A minibinder at a tryptophan site on a bacterial amidohydrolase-related protein

A tryptophan on a loop of the target, a bacterial amidohydrolase-related domain-containing protein, offers its broad indole ring to a 69-residue minibinder. All structures here are computed, and the effect of each mutation is inferred from prediction rather than measured.

Target sequence: MKTMGWLVLAVAAAVGAEPARAQPLPIFDAHIHYSQPDWDQLGPERVLAILKDANVRRALVSSTPDDGTLKLHEKAPTMIVPFLRPYRTQGDMASWPRDLGVAAYVEERLKRGIYKGIGEFHLGTADVEAPVVTRFAELAVQHGLFFEVHVDDVTVERLLTRYPRVRIIWAHAGMSASAATVGRLVDRFPNLWVELSLRSDVAPGGSLDGEWRALFLRHPDRFLVGTDTWVTSRWPSLPDGMREIQRWLAQLPRDVAEQIAHRNGERLFPAPSP

Starting binder: MRRRRLSKRDILSEAKDFLEFLQQNMKEFNEKEMQAFAYDFLYQISGNFNVDPKIFRRGGKLKLIIYFR

Folding the sequences together gives this model.
Amino acid sequence: MKTMGWLVLAVAAAVGAEPARAQPLPIFDAHIHYSQPDWDQLGPERVLAILKDANVRRALVSSTPDDGTLKLHEKAPTMIVPFLRPYRTQGDMASWPRDLGVAAYVEERLKRGIYKGIGEFHLGTADVEAPVVTRFAELAVQHGLFFEVHVDDVTVERLLTRYPRVRIIWAHAGMSASAATVGRLVDRFPNLWVELSLRSDVAPGGSLDGEWRALFLRHPDRFLVGTDTWVTSRWPSLPDGMREIQRWLAQLPRDVAEQIAHRNGERLFPAPSP
Amino acid sequence: MRRRRLSKRDILSEAKDFLEFLQQNMKEFNEKEMQAFAYDFLYQISGNFNVDPKIFRRGGKLKLIIYFR
């Protein structure tokens, strides 16, 4: 009698074990808006939870109208770095540099004593010396405020040259400016920091660009990450955007990654003392 | 000249968010202003392409058409 043994064919799949990823870095998000269209869909508690779940320790917030920034700052005063956006409504975006009503609006709201900067604002090169811009620069020097500016490379150079005592956060790395152009301006101007929201060219396809990598190594203290919640749909997508940021940060030396992720922002905007 | 490089997919993704921004703020802008903002925005993000946006109303919603040249 032949006993039939069951032969179990074990197919060994080659399981490539990837190393466990490091824990996500703490984040200083240097570019958040919580503007009026967001409020009906997303309450302050909900958006603060989104930030915390994405490992955002501190957030630089500016809003149109400014009430959105106040809604968040009142609930989380140690987390939120309030900036005063000089837009009473989004309609001010194109006309504010020559509208003295905007200057009056900003002067009145600055009396709250909470703001760390003026912005984010849009500006063209022709308006660098417009009356409202000159007034904002005076207020910034007087109160130790930053500008956060959405401007091109020509305009930011003009601002830095004309107002050398104002510290400037350059939103989106100038949107259209190359890494090489950004590098030349950072080399030249010690009062310039560069915020990186909307710059998918930093890590196209998830791989950190070599020119951006070299620039971060040369100036590890001059860059800030941001997610830019300028439309309501960017709030639920913020965790995905932050995973992309964490992915390219992980391709830098740890000290450089920690500076860009959070230590630069924490140095510029120390937590309030009790 | 010294401009960042983006794919058409990246440009379209950013343009979708821009359309949402205009839709959420329609009361602040007339159609000529919205068309001018579309030109300015797409010029900022499309440095390696020549793009021609058209924005208009259809059925109470904004539509954005982008011609890549």

The tryptophan is Trp230. Around it gather the binder's Asp17, Phe18 and Phe21, from helix 1, and Phe41, from helix 2. Helix 1 also reaches the target's Gln90 and Met93, while helix 2 and the N-terminal loop meet its Met175. Each binder mutant is compared with the working design, the best so far.

R2N/R4V/E28G appears to compromise predicted binding severely. The binder's Arg4 hydrogen-bonds to the target backbone at Met175 and Leu198, which valine's side chain cannot do, and Gly28 gives up a hydrogen bond to target Thr89. New bonds from Asn2 and Arg3 apparently do not compensate, though no single mutation can be blamed.

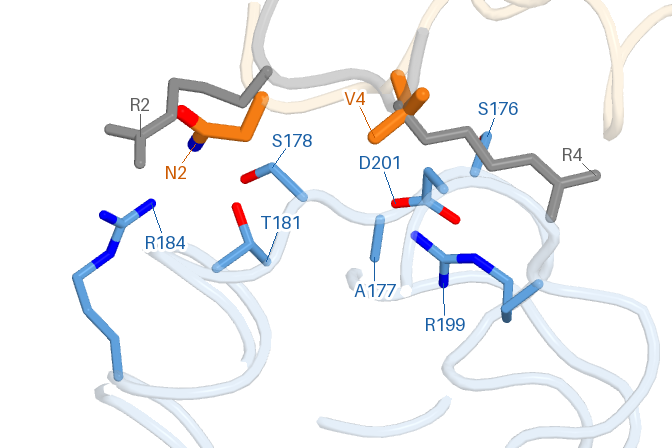
R4V and R2N near target Ser176, Ser178 and Asp201, with old side chains gray, new ones orange and target residues blue. Dashes in these pictures mark polar contacts in a single prediction; the text counts only contacts that most of the models share.

Against the target, R2Y/E20Q/F21I is predicted to perform far worse than the working design. The mutant cannot be placed with confidence, so its contacts are unknown. It alters both the binder's Glu20, which hydrogen-bonds to target Ser233, and Phe21, which lies against target Gln90, Met93, Trp230 and Val231.

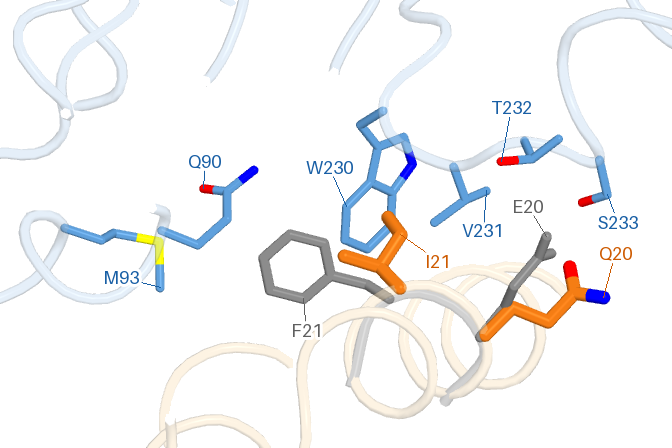
F21I and E20Q, laid onto the earlier design's pose, near target Met93, Trp230 and Ser233.

The computed outcome for F21N is a large loss. Asparagine still meets the target's Trp230 and Val231 but no longer reaches Gln90 or Met93, and the binder's Gln44 loses contact with target Met175. A large nonpolar ring seems necessary to span the two sides of this site.

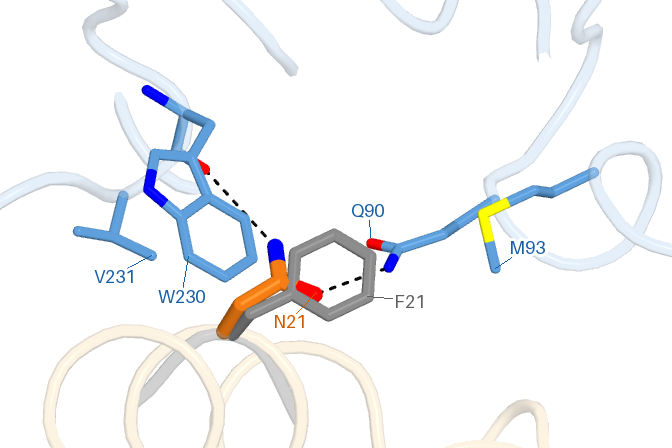
F21N among target Gln90, Met93, Trp230 and Val231.

R4Y/E14L/I45F seems to favor complex formation in the model, and becomes the working design. Where Ile45 touched only the target's Met175, Phe45 also reaches His150, His172 and Leu198, and Leu14 settles against Leu198 too. Tyr4 keeps a hydrogen bond to the Met175 backbone while removing a positive charge from beside target Arg199. Fuller packing and less repulsion are both plausible causes, but the mutations share the credit.

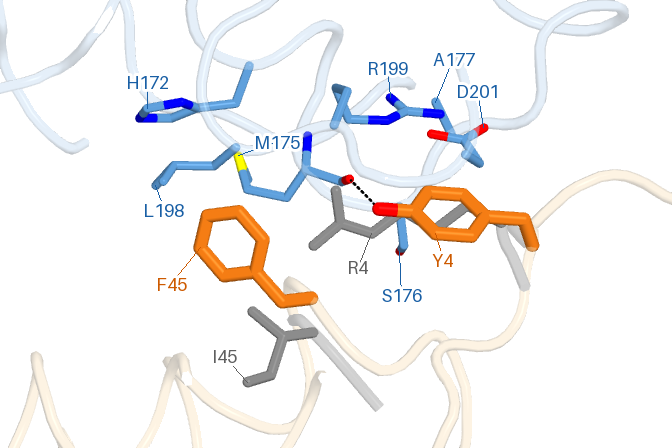
R4Y and I45F with target His172, Met175, Leu198 and Arg199.

For L14Y/F21S, the predicted verdict is strongly unfavorable. Tyr14 keeps contact with target Leu198 and adds a hydrogen bond to its backbone, but Ser21 retains only Trp230, and the binder's Phe29 and Phe37 both lose target Met93. Given F21N, the missing ring is the likelier cause.

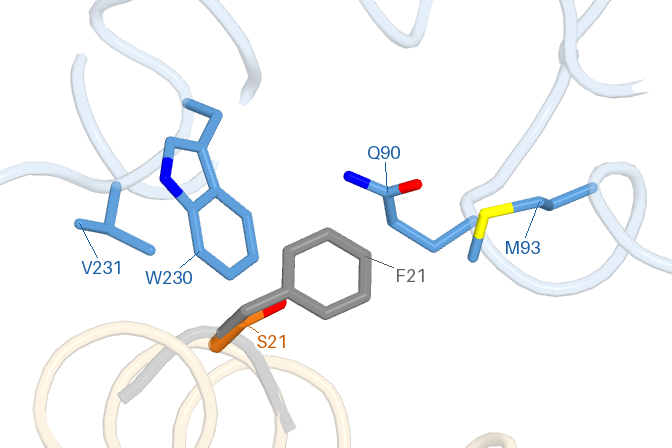
F21S among target Gln90, Met93, Trp230 and Val231.

E28D/I66V is expected to bind more tightly than the working design, and replaces it. The shorter Asp28 exchanges a hydrogen bond to target Thr89 for one to the Gln90 backbone and rests against that residue, although the binder's Phe29 loses Gly91 and Met93. Position 66 has no lasting target contact before or after, so Asp28 is the more visible explanation, without being isolated.

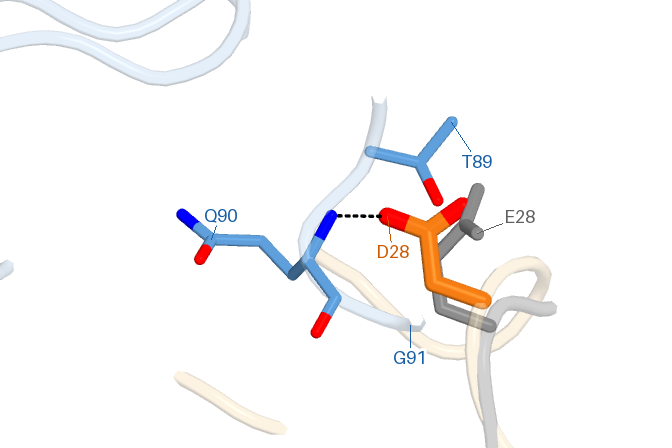
E28D beside target Thr89, Gln90 and Gly91.

Q44E appears neutral for predicted binding and is not kept. Glutamate, like glutamine, hydrogen-bonds to the target's His150 and lies against Met175, and the backbone bonds to Ser176 persist. Both side chains can accept a hydrogen bond at the same reach, which may explain the tolerance.

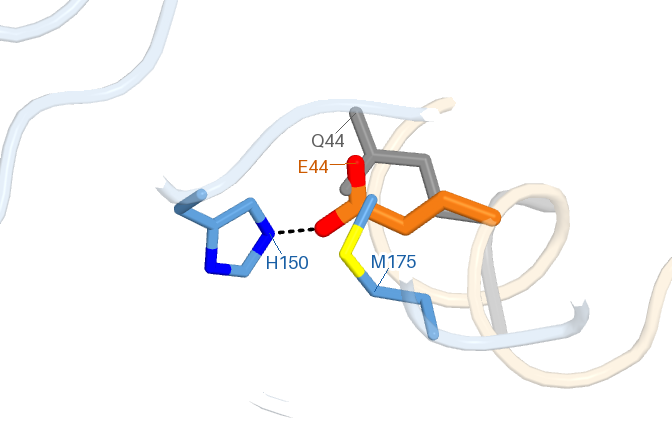
Q44E with target His150 and Met175.

D10E/M26S/F41T performs on par with the working design in the prediction and is set aside. Glu10 preserves the hydrogen bond to target Ser200, and position 26 stays clear of the target. Thr41 gives up a contact with target Trp230 at no evident net cost, suggesting that not every ring around the indole matters equally.

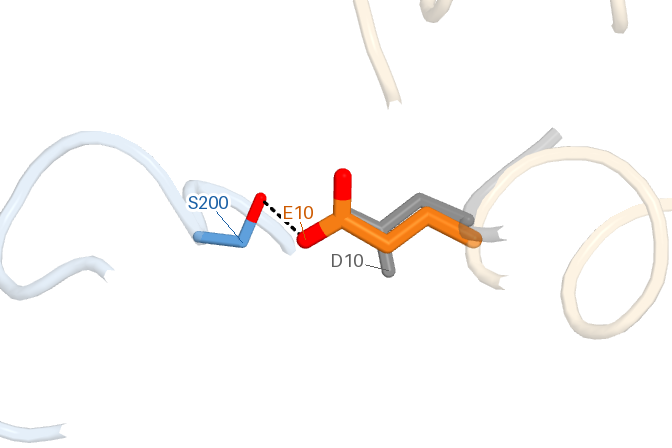
D10E beside target Ser200.

The modelled result for D17N/F18I/F45R is a heavy loss. The binder shifts, with Asn17 now at the target's Asp187, Ile18 at Pro190 and Arg45 at His219 and Asp221. Asp17's salt bridge to target Arg234 is gone, as is Phe45's packing. Neutralizing that acid or putting a charge in the ring's place could each unseat the binder.

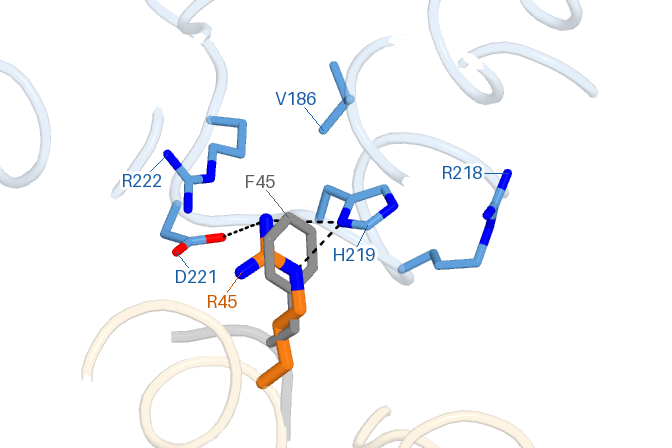
F45R near target His219, Asp221 and Arg222, with the old binder laid onto the new pose.

R2G/N25Q seems to leave predicted complex formation unaffected and is not adopted. The longer Gln25 hydrogen-bonds to target Gln90 and the Trp230 backbone, and reaches Pro37. The pose shifts, however, and the binder's Arg5 takes over target Ser176 from Arg3 and Tyr4. Gains and losses may cancel.

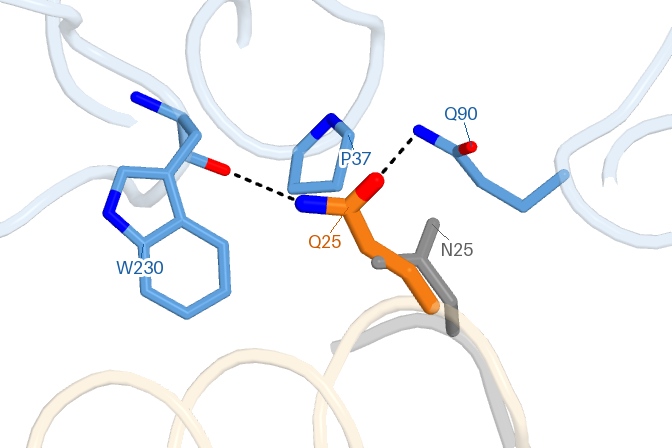
N25Q with target Pro37, Gln90 and Trp230.

For F18V, the computed verdict is favorable, and the mutation joins the working design. Valine only grazes the target's Trp230, where phenylalanine lay against it, but the binder's Phe37 now reaches the indole. A smaller side chain may let the neighboring rings settle better. The earlier Ile18 came with other mutations and a shifted pose, so it does not test this idea.

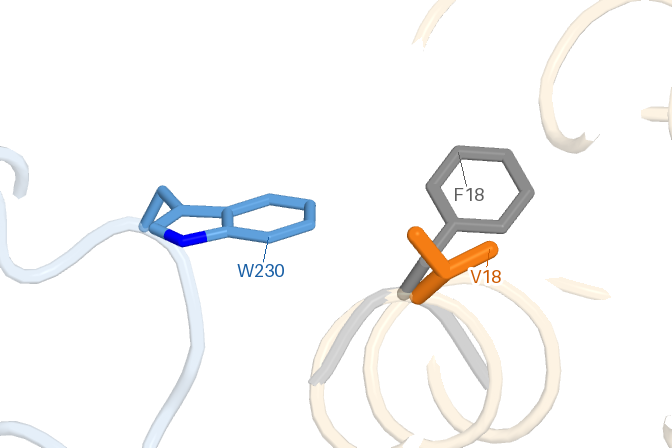
F18V beside target Trp230.

D10E/Q44E/N50G is expected to bind about as well as the working design, which stands. Glu10 hydrogen-bonds to target Ser200, which Asp10 by now only brushes. Glu44 keeps glutamine's partners, and position 50 lies off the interface. The added bond brings no evident benefit.

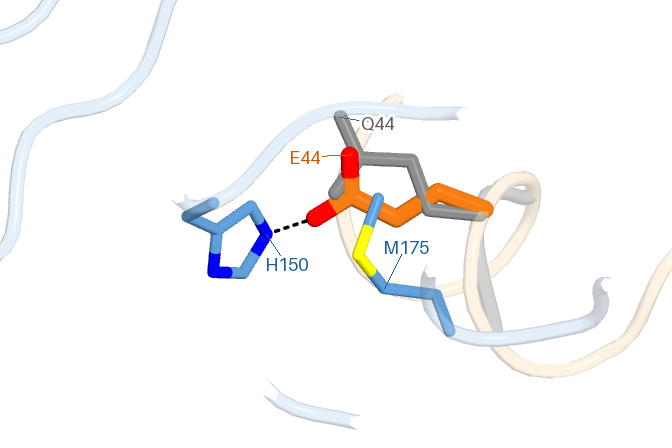
Q44E with target His150 and Met175.

M1E appears to make no difference to predicted binding and is left out. Glu1 forms a salt bridge with the target's Arg184 and a hydrogen bond to Thr181, where methionine made only glancing contact. At a chain end, such bonds may scarcely repay the cost of lost mobility and displaced water.

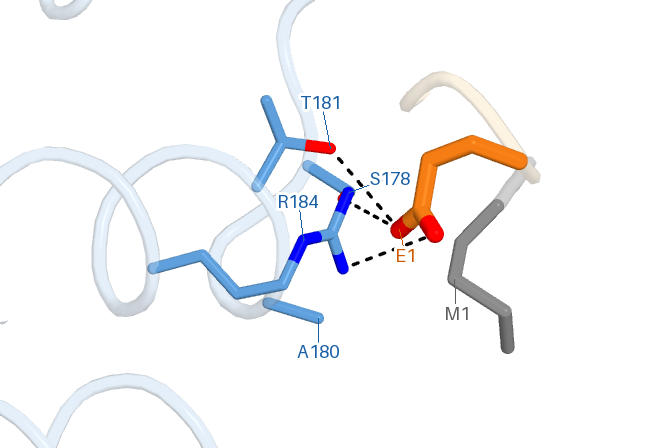
M1E near target Thr181 and Arg184.

Q44E, now tried alone in the Val18 background, is predicted to match the working design and is again passed over. Its contacts with target His150, Met175 and Ser176 are those of glutamine, and the charge seems to add nothing.

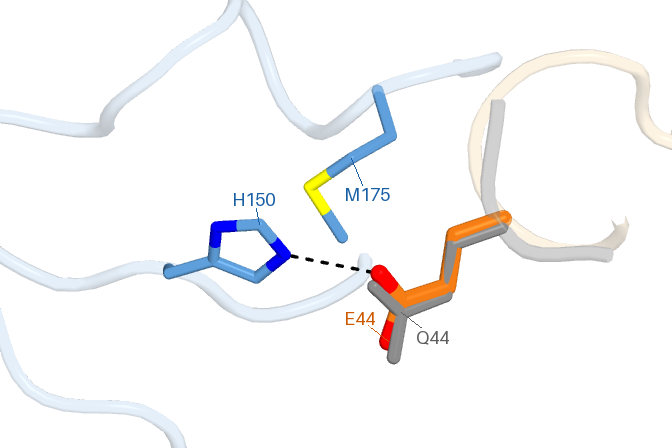
Q44E beside target His150 and Met175.

The computed outcome for N50G is a wash, so Asn50 stays. Neither residue at this binder loop position holds any contact with the target.

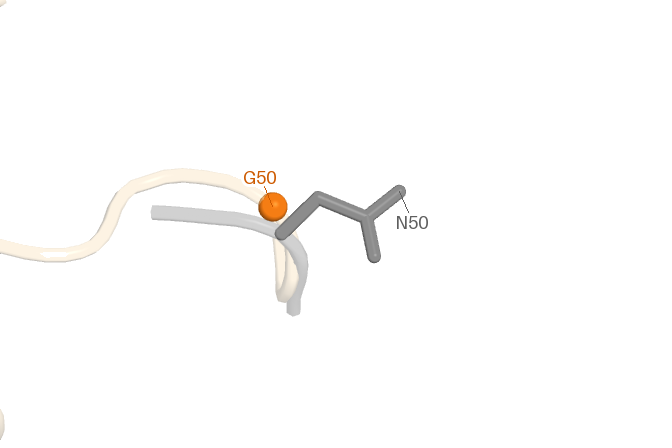
N50G, with no target residue near enough to be drawn.

I65K seems to leave complex formation unchanged in the model and is not retained. This position on the binder's second strand does not engage the target, so the new charge has no partner there.

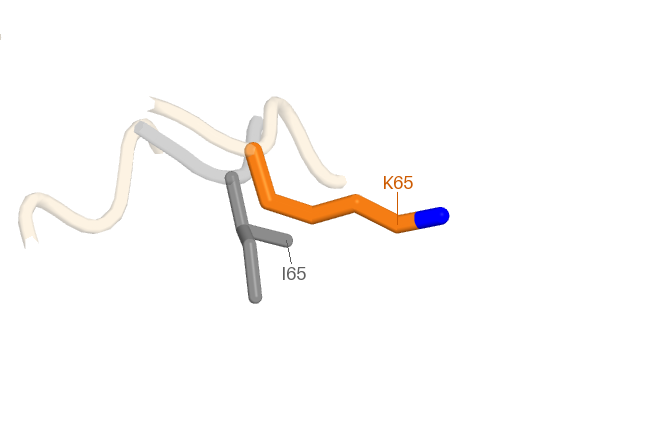
I65K, with no target residue within drawing range.

For D10E/Q44E/L64M, the predicted verdict is neutral. Glu10 again bonds to target Ser200, Glu44 keeps its hold on His150 and Met175, and position 64 remains away from the interface.

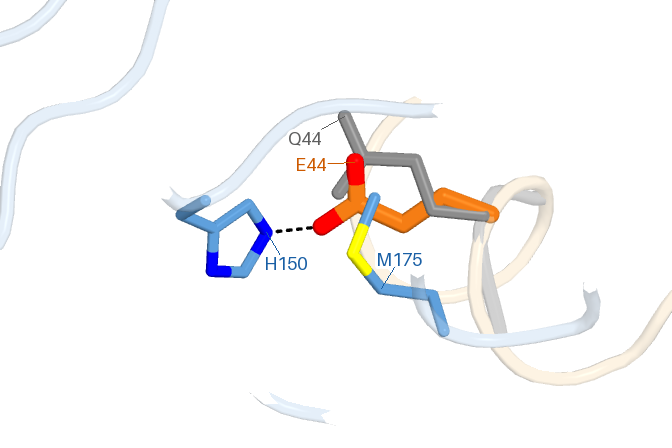
Q44E alongside target His150 and Met175.

The best design overall therefore carries R4Y/E14L/F18V/E28D/I45F/I66V. Its interface is modelled with confidence, and it is predicted to bind far better than the starting binder.

Final binder: MRRYRLSKRDILSLAKDVLEFLQQNMKDFNEKEMQAFAYDFLYQFSGNFNVDPKIFRRGGKLKLIVYFR

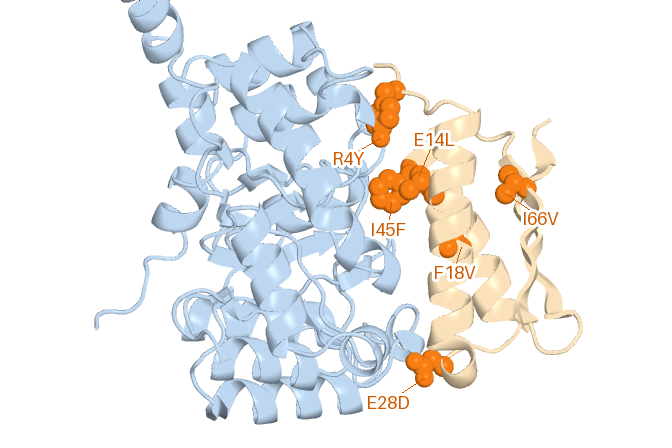
The final complex, with the target pale blue, the binder pale orange and side chains that differ from the start as orange spheres.

The predictions favor a binder that covers two patches of this target. At Trp230 they call for a large aromatic at binder position 21, reaching across to Gln90 and Met93, and prefer valine to phenylalanine at 18, with Phe37 meeting the indole. At the target's His150, His172, Met175 and Leu198, they favor phenylalanine at 45, introduced together with Tyr4 and Leu14, and accept glutamine or glutamate at 44.

Polar binder residues line the edges: Asp17 pairs with the target's Arg234, Glu20 with Ser233, Gln24 with Thr232 and Asp28 with the Gln90 backbone, though none is tested alone. The clearest thing to avoid is a smaller, polar residue at 21. Arginine at 45, neutralizing the acids at 17 or 20, and Val4 with Gly28 are suspect, appearing only in combinations predicted to bind much worse. Extra polar bonds from positions 1, 10 and 25 bring no computed gain.